The target is a carboxypeptidase regulatory-like domain-containing protein from an Acidobacteriota bacterium, and the binder is a nanobody whose residues are numbered sequentially along the chain shown.

Target sequence: MKSAKRFSTLLVSWLIACQSPTAPINTSQVYGRLAGLVTIGPNCPVQQPGQPCPTPPSAYTLRKILVYDEQRTRLLHTVDIDTQGLYAIDLVPARYLVDLKGAGLDRSSDVPKIVEIHANSVTTVNIVIDTGLR

Starting nanobody, the first reference: DVQLQESGGGSVQAGGSLTLSCTASGLNPFTTLMGWYRQAPGKERELIATIVGVSNANYKDSVQGRFIITRDNTGDNTKSTVTLQMNRLKPEDTAVYYCNTLDVLHDKETWGQGTRVTVSS

Predicted complex (target, then binder):
């Protein structure tokens, strides 16, 4: 049976009727804040009692926090992590996808994560990075 | 508890400069973010600048290039002072300015009392 003909015609009609809000907000430049603490470890392949292997400050500069639109179609921001593991960025209120630009064998179960940013408030996302060192 | 002490405000003509200061005590400076908000008459309070650590600043577009936020963690790391240098001020910058701290581990904010800035044309 020839159902394909009707399918094509209906799909085109739907695309034209889209009156989506292409500019949800604007101009008031209202912001919310995304912030969090990043923890990185293990930092050495072998750890011994009494010989700590702390995260060096340079480990944070190798990693970045990525902020995408909710559907992950566009990278909006790359956020630096300070030498203590803290990051923050001001964002227009919306839903975002937060992810990690890692190094080496990094993994984290805290990302990717959908977050909603609200005007004049802070949303906290703490991220634990497993370096894969064993 | 975090204690905030703000200073600096006042009146200035358009094109002038002012410096705001906020000293926070009773915090862990390594897990606490600081920033500045402002509230103009008849408007909602808005976030204008934040700083991560002592070097990573973010700004609202309307103040970028004119305002500079800096932070110094002093003493035995029990105090932080954040400063907002406001240059090339415009009448639209007239507002009450608030210092803010956020303890990211406990998701707890603390607000300053507010500092009035008036820019006359």
């Amino acid at each position: 049976m020839k159902s394909a003909k009707r399918f094509s015609t209906l799909l085109v009609s739907w695309l034209i009727a889209c009156q989506s809000p292409t500019a949800p907000i604007n101009t008031s430049q209202v912001y919310g804040r995304l912030a969090g603490l990043v923890t990185i470890g293990p930092n050495c392949p072998v750890q011994q009692p009494g010989q700590p292997c702390p995260t060096p400050p340079s480990a944070y500069t190798l990693r970045k926090i990525l902020v995408y639109d909710e559907q992950r179609t566009r990278l909006l921001h790359t956020v630096d992590i300070d030498t203590q593991g803290l990051y923050a960025i001001d964002l227009v209120p919306a839903r975002y996808l937060v992810d990690l630009k890692g190094a080496g064998l990094d993994r984290s179960s805290d990302v990717p994560k959908i977050v909603e940013i609200h005007a004049n408030s802070v949303t906290t996302v703490n991220i634990v990075i497993d370096t894969g060192l064993r | 508890d975090v204690q905030l002490q703000e200073s600096g405000g006042g009146s200035v003509q358009a094109g002038g400069s002012l410096t705001l200061s906020c000293t926070a005590s009773g915090l862990n400076p390594f897990t606490t973010l600081m920033g500045w908000y402002r509230q103009a008459p008849g408007k909602e309070r808005e976030l204008i600048a934040t700083i991560v650590g002592v070097s990573n600043a973010n700004y609202k577009d309307s103040v970028q290039g004119r305002f500079i936020i800096t932070r110094d963690n002093t003493g035995d790391n029990t105090k932080s002072t954040v400063t907002l240098q406001m240059n090339r001020l415009k009448p639209e910058d007239t507002a009450v300015y608030y210092c803010n701290t956020l303890d990211v581990l406990h998701d707890k904010e603390t607000w300053g009392q507010g500092t009035r800035v008036t820019v006359s044309s």

Everything reported here is computed, not measured: the structures are predicted, each outcome is decided by a structure prediction model's interface score rather than by an assay, and whether any of these designs really binds is unknown.

The first mutant carries two CDR2 replacements, glutamine in place of Thr50 and histidine in place of Val52. In the reference, Thr50 rests against target Arg33, while Val52 sits among target Asp82, Leu86, Tyr87 and Ala88. The mutant is predicted to bind far more weakly, and the reference stays. The model no longer settles on a placement for the complex, so there are no new contacts to read. Histidine is more polar than valine and probably suits this largely hydrophobic patch less well, but the pair does not show which replacement does the harm.

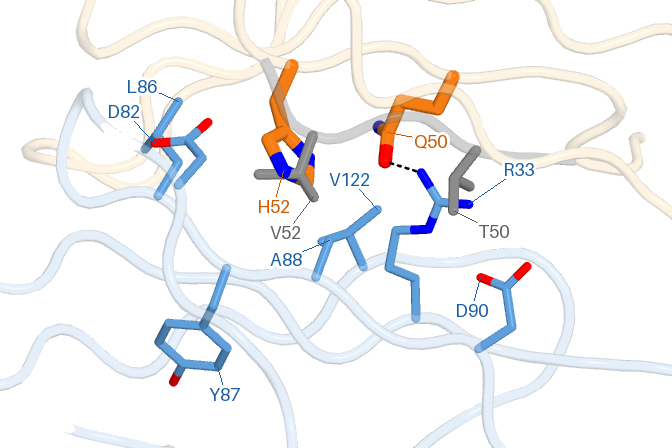
Histidine in place of Val52 and glutamine in place of Thr50, with the old side chains in gray, the new ones in orange and target residues including Arg33, Asp82, Leu86, Tyr87 and Ala88 in blue. Here and below, any dashes link polar atoms that lie close in one sampled model; the description keeps to bonds found in a majority of the models.

The next mutant puts proline in place of Leu33 in CDR1 and serine in place of Thr50 in CDR2. Leu33 lies against target Leu86, and Thr50 against target Arg33. By the score this mutant is far inferior, and the reference is kept. Its predicted placement is again unreliable. Proline restricts the backbone and offers less hydrophobic surface than leucine, which may contribute, although the serine replacement cannot be cleared of blame.

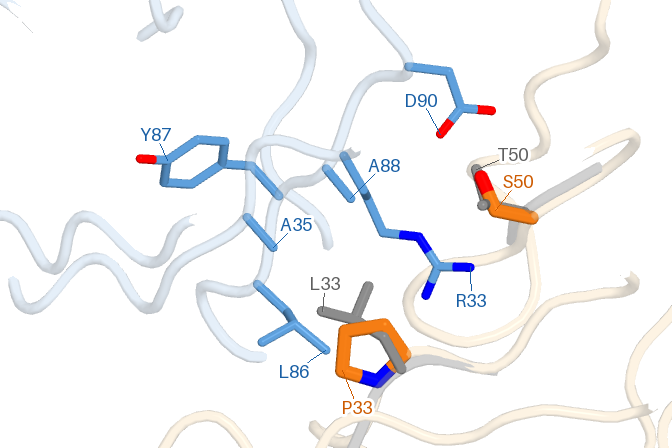
Proline in place of Leu33 and serine in place of Thr50, laid onto the earlier design's pose, near target Arg33, Leu86 and Ala88.

Asparagine in place of Gly53 is tested alone. Gly53, in CDR2, has no side chain to offer, but its backbone hydrogen-bonds to target Asp82. The replacement is predicted to be neutral, so the reference does not change. The backbone bond disappears, and Asn53 makes only light contact with target Asp82 and Gln84; nearby, binder Val52 no longer lies against target Tyr87. The added polar side chain perhaps offsets some of what is lost, leaving no clear net effect.

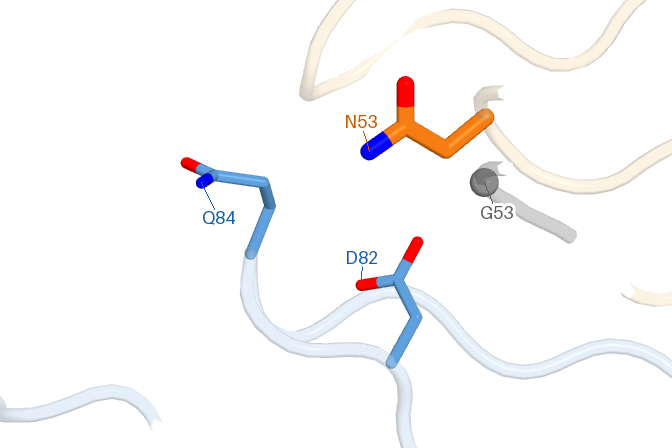
Asparagine in place of Gly53, near target Asp82 and Gln84.

Two CDR3 replacements come together in the next mutant: proline in place of Leu102 and valine in place of Leu105. In the reference, Leu102 covers target Val122 and Leu105 covers target Leu37. The calculation strongly disfavors the mutant, which is not carried forward. No dependable arrangement of the complex emerges. Both replacements shrink a hydrophobic side chain, a plausible cost where each leucine meets a hydrophobic partner, but their separate effects remain unknown.

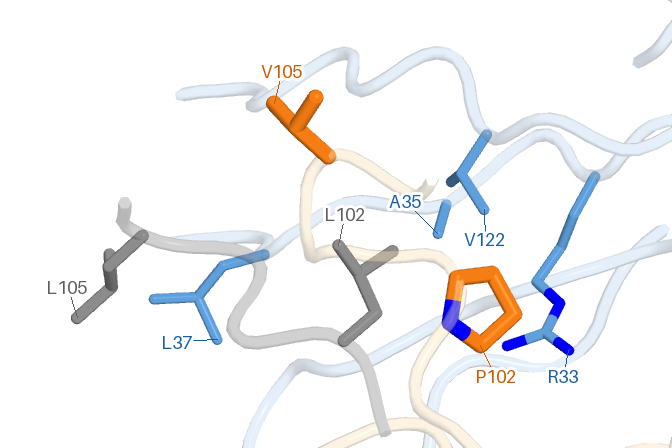
Proline in place of Leu102 and valine in place of Leu105, laid onto the earlier design's pose, near target Leu37 and Val122.

Another mutant joins leucine in place of Gly35, at the end of CDR1, to tryptophan in place of Asn56 in CDR2. Both original residues touch the target only lightly, Gly35 at Arg33 and Asn56 at Asp80. Predicted affinity is far lower, and the reference remains in place. The model gives no trustworthy pose for the mutant. Both new side chains are much larger than the old, so crowding is a reasonable suspicion, though the pair cannot say at which position.

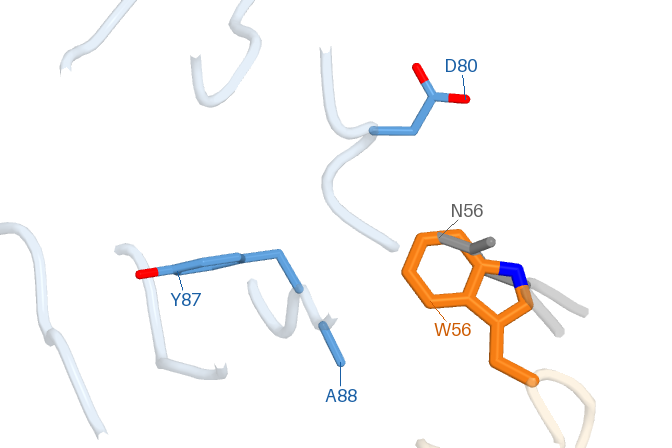
Tryptophan in place of Asn56, near target Asp80, Tyr87 and Ala88.

Alanine in place of Gly35 is a smaller step at the same CDR1 position, where glycine just reaches target Arg33. The score barely distinguishes this mutant from the reference, which is retained. Ala35 keeps the same slight contact with target Arg33. A single added methyl group is apparently small enough to be accommodated, yet it brings no visible new interaction.

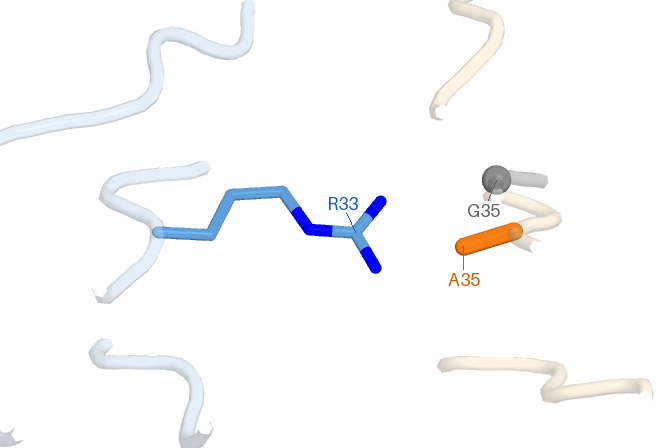
Alanine in place of Gly35, near target Arg33.

Serine in place of Asn58 alters the far end of CDR2. Asn58 only grazes target Ala88, Ile89 and Asp90. The replacement is predicted to be beneficial, and the mutant becomes the new reference. Ser58 hydrogen-bonds to target Arg33 and Asp90, while binder Leu33 gives up its contact with target Leu86 and Val52 its contact with target Tyr87. A small polar side chain seems well matched to this charged pair, and the gain probably outweighs the hydrophobic contacts lost.

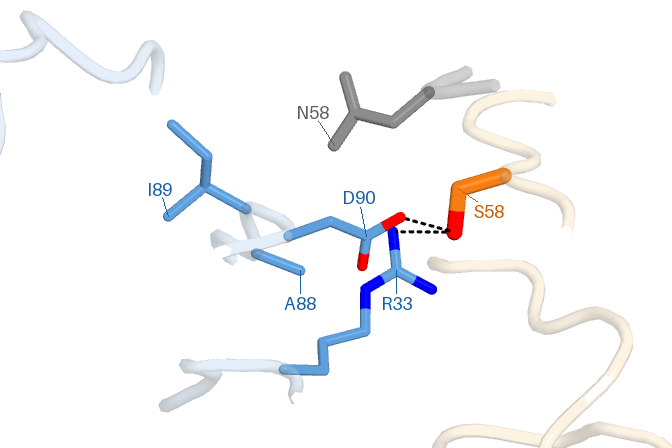
Serine in place of Asn58, near target Arg33, Ala88, Ile89 and Asp90.

Glycine in place of Phe30 removes an entire aromatic side chain from CDR1. Phe30 lies against target Gln84, a polar loop residue. The effect is predicted to be neutral, and the reference stands. Gly30 makes only faint contact with target Leu37, Gln84 and Leu86. The phenylalanine ring therefore appears to contribute little to the score, perhaps because its main partner is polar.

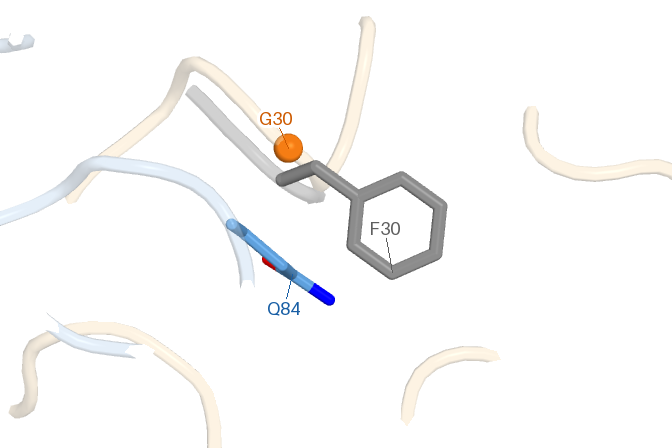
Glycine in place of Phe30, near target Gln84.

Proline in place of Ser58 revisits the CDR2 position where serine hydrogen-bonds to target Arg33 and Asp90. This mutant is predicted to bind more weakly, so serine stays in the reference. Pro58 merely brushes target Arg33, and binder Thr31 also loses its contact with target Leu37. Proline's side chain cannot form the hydrogen bonds that serine's does, which likely accounts for at least part of the decline.

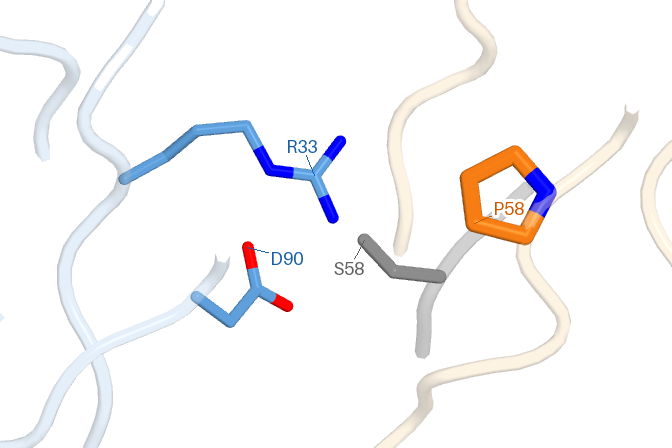
Proline in place of Ser58, near target Arg33 and Asp90.

Neighboring CDR1 residues change together in the next mutant, with proline in place of Phe30 and phenylalanine in place of Thr31. Phe30 rests on target Gln84 and Thr31 on target Leu37. The calculation finds no meaningful difference, and the reference is unchanged. Pro30 still meets target Gln84, and Phe31 still meets target Leu37. The preserved contacts fit the neutral result, though opposing effects of the two replacements could also be canceling out.

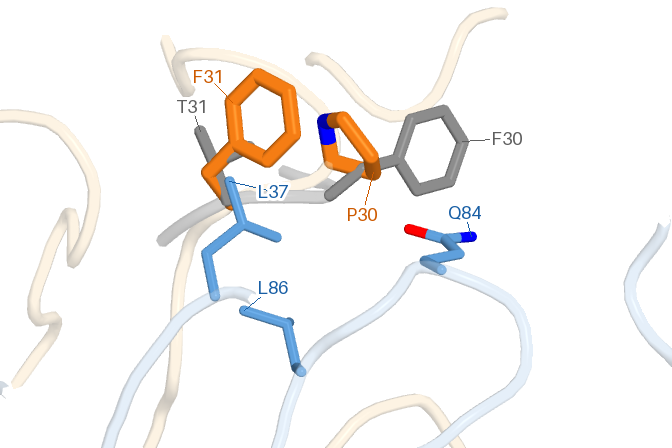
Phenylalanine in place of Thr31 and proline in place of Phe30, near target Leu37, Gln84 and Leu86.

Tyrosine in place of Val104 enlarges a CDR3 residue. In the reference, the Val104 side chain sits against target Gly36 and Leu37, while its backbone hydrogen-bonds to target Asn126. The replacement is predicted to be strongly deleterious and is dropped. The complex has no reliable predicted placement. Tyrosine is much bulkier than valine, so the likeliest reading is that this close-packed spot lacks room for it.

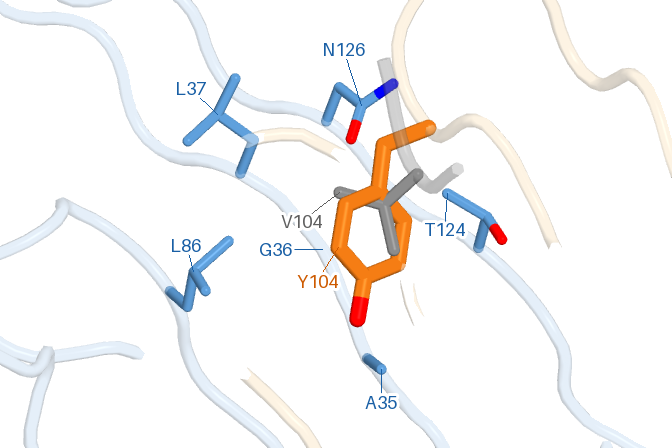
Tyrosine in place of Val104, near target Gly36, Leu37, Leu86 and Asn126.

Arginine in place of Leu105 brings a positive charge to CDR3, where leucine covers target Leu37. By the score the mutant is superior, and it becomes the reference. Arg105 contacts the same target leucine, with no new hydrogen bond or salt bridge identified. Arginine's long carbon chain can cover a hydrophobic neighbor much as leucine does, but the listed contacts do not explain why the score improves.

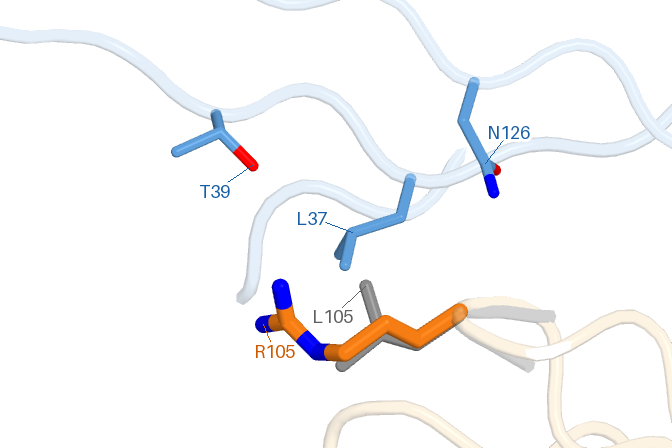
Arginine in place of Leu105, near target Leu37, Thr39 and Asn126.

Alanine in place of Gly53 returns to the CDR2 position tried earlier with asparagine. In the current reference, Gly53 has no steady contact with the target. Predicted affinity is essentially unchanged, and the mutant is not adopted. Ala53 makes no steady contact either. A methyl group that meets nothing would be expected to matter little, provided it does not disturb the loop.

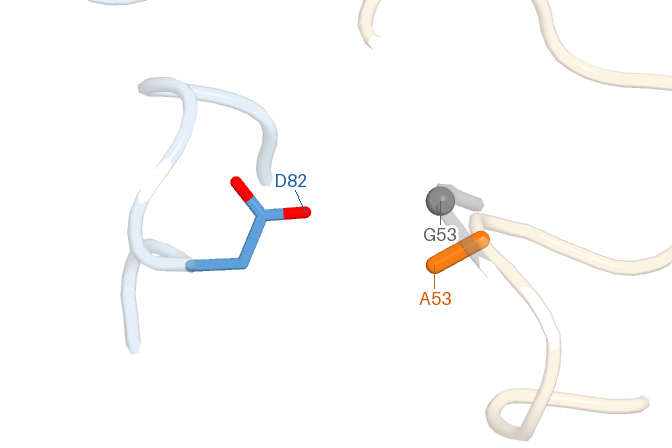
Alanine in place of Gly53, near target Asp82.

Serine in place of Gly53 is next paired with arginine in place of Val104. Gly53 still lacks a steady target contact, whereas Val104 packs among target Gly36, Leu37 and Leu86 and hydrogen-bonds through its backbone to target Asn126. This mutant is far inferior by the score, leaving the reference as it was. Its position on the target cannot be predicted with confidence. Placing a long, charged side chain in Val104's mostly hydrophobic surroundings is a likely problem, but the serine's share is not isolated.

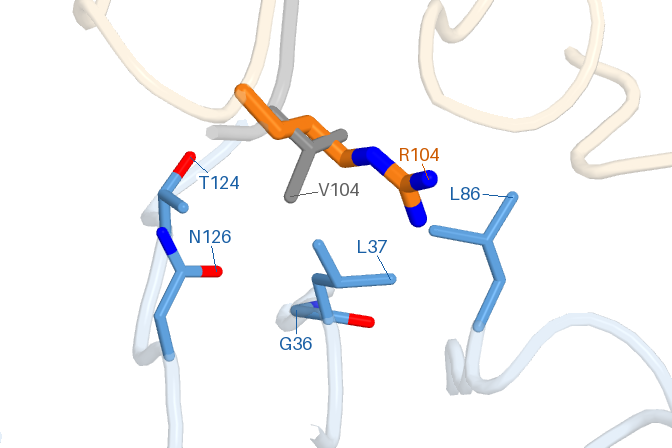
Arginine in place of Val104, laid onto the earlier design's pose, near target Gly36, Leu37, Leu86 and Asn126.

Valine in place of Phe30 gives this CDR1 position a mid-sized hydrophobic side chain. Phe30 packs against target Gln84, as before. The calculation disfavors the replacement, and phenylalanine remains in the reference. Val30 nevertheless keeps the contact with target Gln84. Loss of the aromatic ring is not a sufficient explanation, since glycine is neutral here; the contacts leave this decline unexplained.

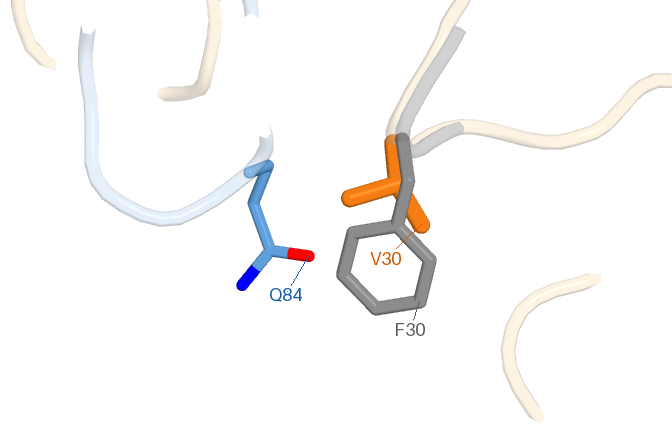
Valine in place of Phe30, near target Gln84.

The next mutant combines valine in place of Leu33 in CDR1 with serine in place of Gly53 in CDR2. In the reference, Leu33 only skims target Ala35 and Val122, and Gly53 has no steady contact. The mutant is predicted to bind far more tightly and becomes the new reference. The whole pose shifts. Val33 now packs against target Arg33, Leu86 and Ala88, and Ser53 lightly touches target Asp82. Among framework residues, Tyr37 and the Arg45 backbone engage target Asn120, while Leu47 moves its packing from target Asn120 to Tyr31; Ser58 gives up its earlier hydrogen bond to Asp90. Valine's compact hydrophobic side chain may suit its new surroundings, but the credit belongs to the pair.

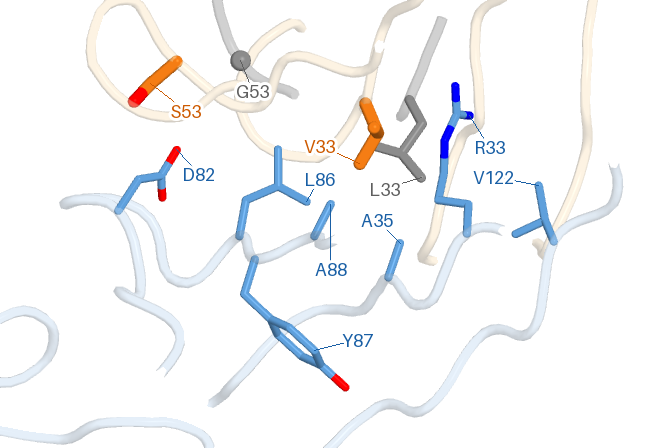
Valine in place of Leu33 and serine in place of Gly53, near target Arg33, Asp82, Leu86 and Ala88.

Isoleucine in place of Val33 is combined with tyrosine in place of Leu102, linking CDR1 and CDR3 changes. Val33 packs on target Arg33, Leu86 and Ala88; Leu102 packs on target Val122. The mutant is predicted to bind more weakly, and the reference holds. Ile33 retains all three contacts, and Tyr102 keeps Val122 while adding a hydrogen bond to target Thr124. Elsewhere, however, binder Asp61 loses its contacts with target Ser28 and Gln29. Those losses may offset the gains, but neither replacement can be singled out.

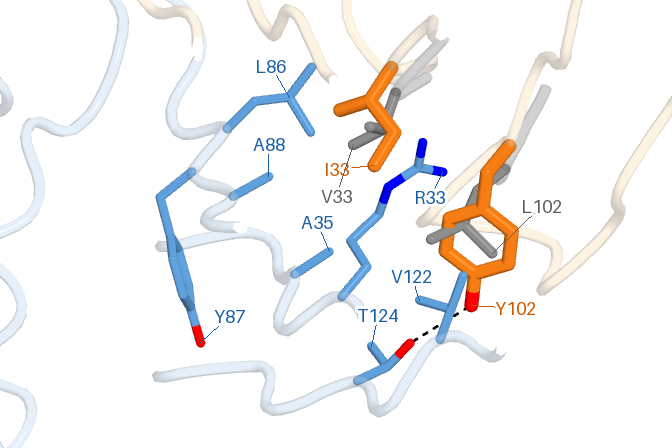
Isoleucine in place of Val33 and tyrosine in place of Leu102, near target Arg33, Leu86, Ala88, Val122 and Thr124.

Lysine in place of Val52 tests a charged side chain at the center of CDR2's contact with the target. Val52 packs against target Asp82, Leu86, Tyr87 and Ala88. The replacement is predicted to be severely deleterious, and valine is retained. The model finds no confident arrangement for the complex. Although target Asp82 is nearby and negatively charged, lysine's charge is probably poorly accommodated beside the hydrophobic residues that valine covers.

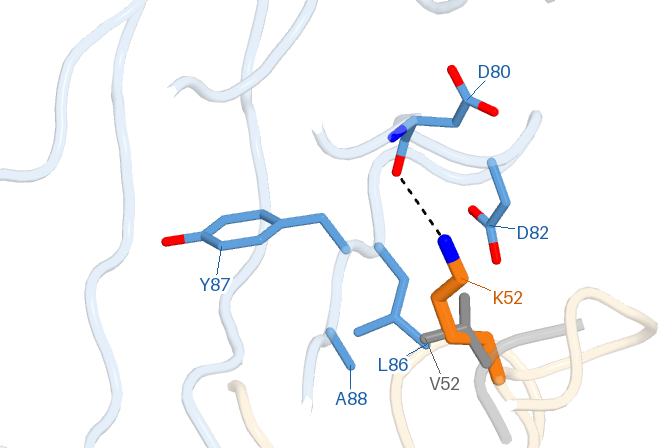
Lysine in place of Val52, near target Asp80, Asp82, Leu86, Tyr87 and Ala88.

The best design overall is the reference that stands after all these mutants. It differs from the start by valine at position 33, serine at positions 53 and 58, and arginine at position 105, and its predicted affinity is far higher than that of the starting nanobody.

Final nanobody: DVQLQESGGGSVQAGGSLTLSCTASGLNPFTTVMGWYRQAPGKERELIATIVSVSNASYKDSVQGRFIITRDNTGDNTKSTVTLQMNRLKPEDTAVYYCNTLDVRHDKETWGQGTRVTVSS

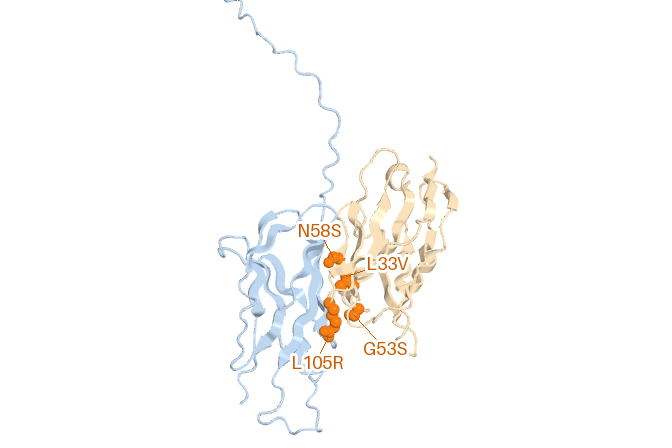
The whole final complex, with the target in pale blue, the binder in pale orange and the side chains that differ from the start as orange spheres.

Taken together, the predictions favor a binder that covers the target's hydrophobic strand residues with compact, well-fitted side chains and places polar groups beside Arg33 and Asp90. Binder position 52 carries much of this interface: valine covers target Leu86, Tyr87 and Ala88, and lysine alone is enough to spoil the prediction. Position 104 also wants valine, against target Gly36, Leu37 and Leu86; tyrosine fails there alone, and arginine fails in a pair. At position 33, valine belongs to the most successful combination, but its separate value is untested. Leucine at 102 covers target Val122, and neither paired replacement there improves the score.

Position 58 favors a small hydrogen-bonding side chain: serine improves on asparagine, and proline is worse than serine. Position 105 accepts arginine over target Leu37, to a predicted advantage that the contacts do not explain. Position 53 tolerates asparagine or alanine, while serine's own effect is unresolved. Position 35 accepts alanine, whereas the larger leucine appears only in a failed pair. Position 30 is permissive but not indifferent, since glycine is neutral and valine is worse. Around this core, the final model keeps binder Tyr37 and Arg45 at target Asn120, Lys60 and Asp61 at target Ser28, Gln29 and Tyr31, and Asp107 at target Thr124. The main things to avoid are charge at position 52, excess bulk at position 104, and the loss of serine's hydrogen bonding at position 58.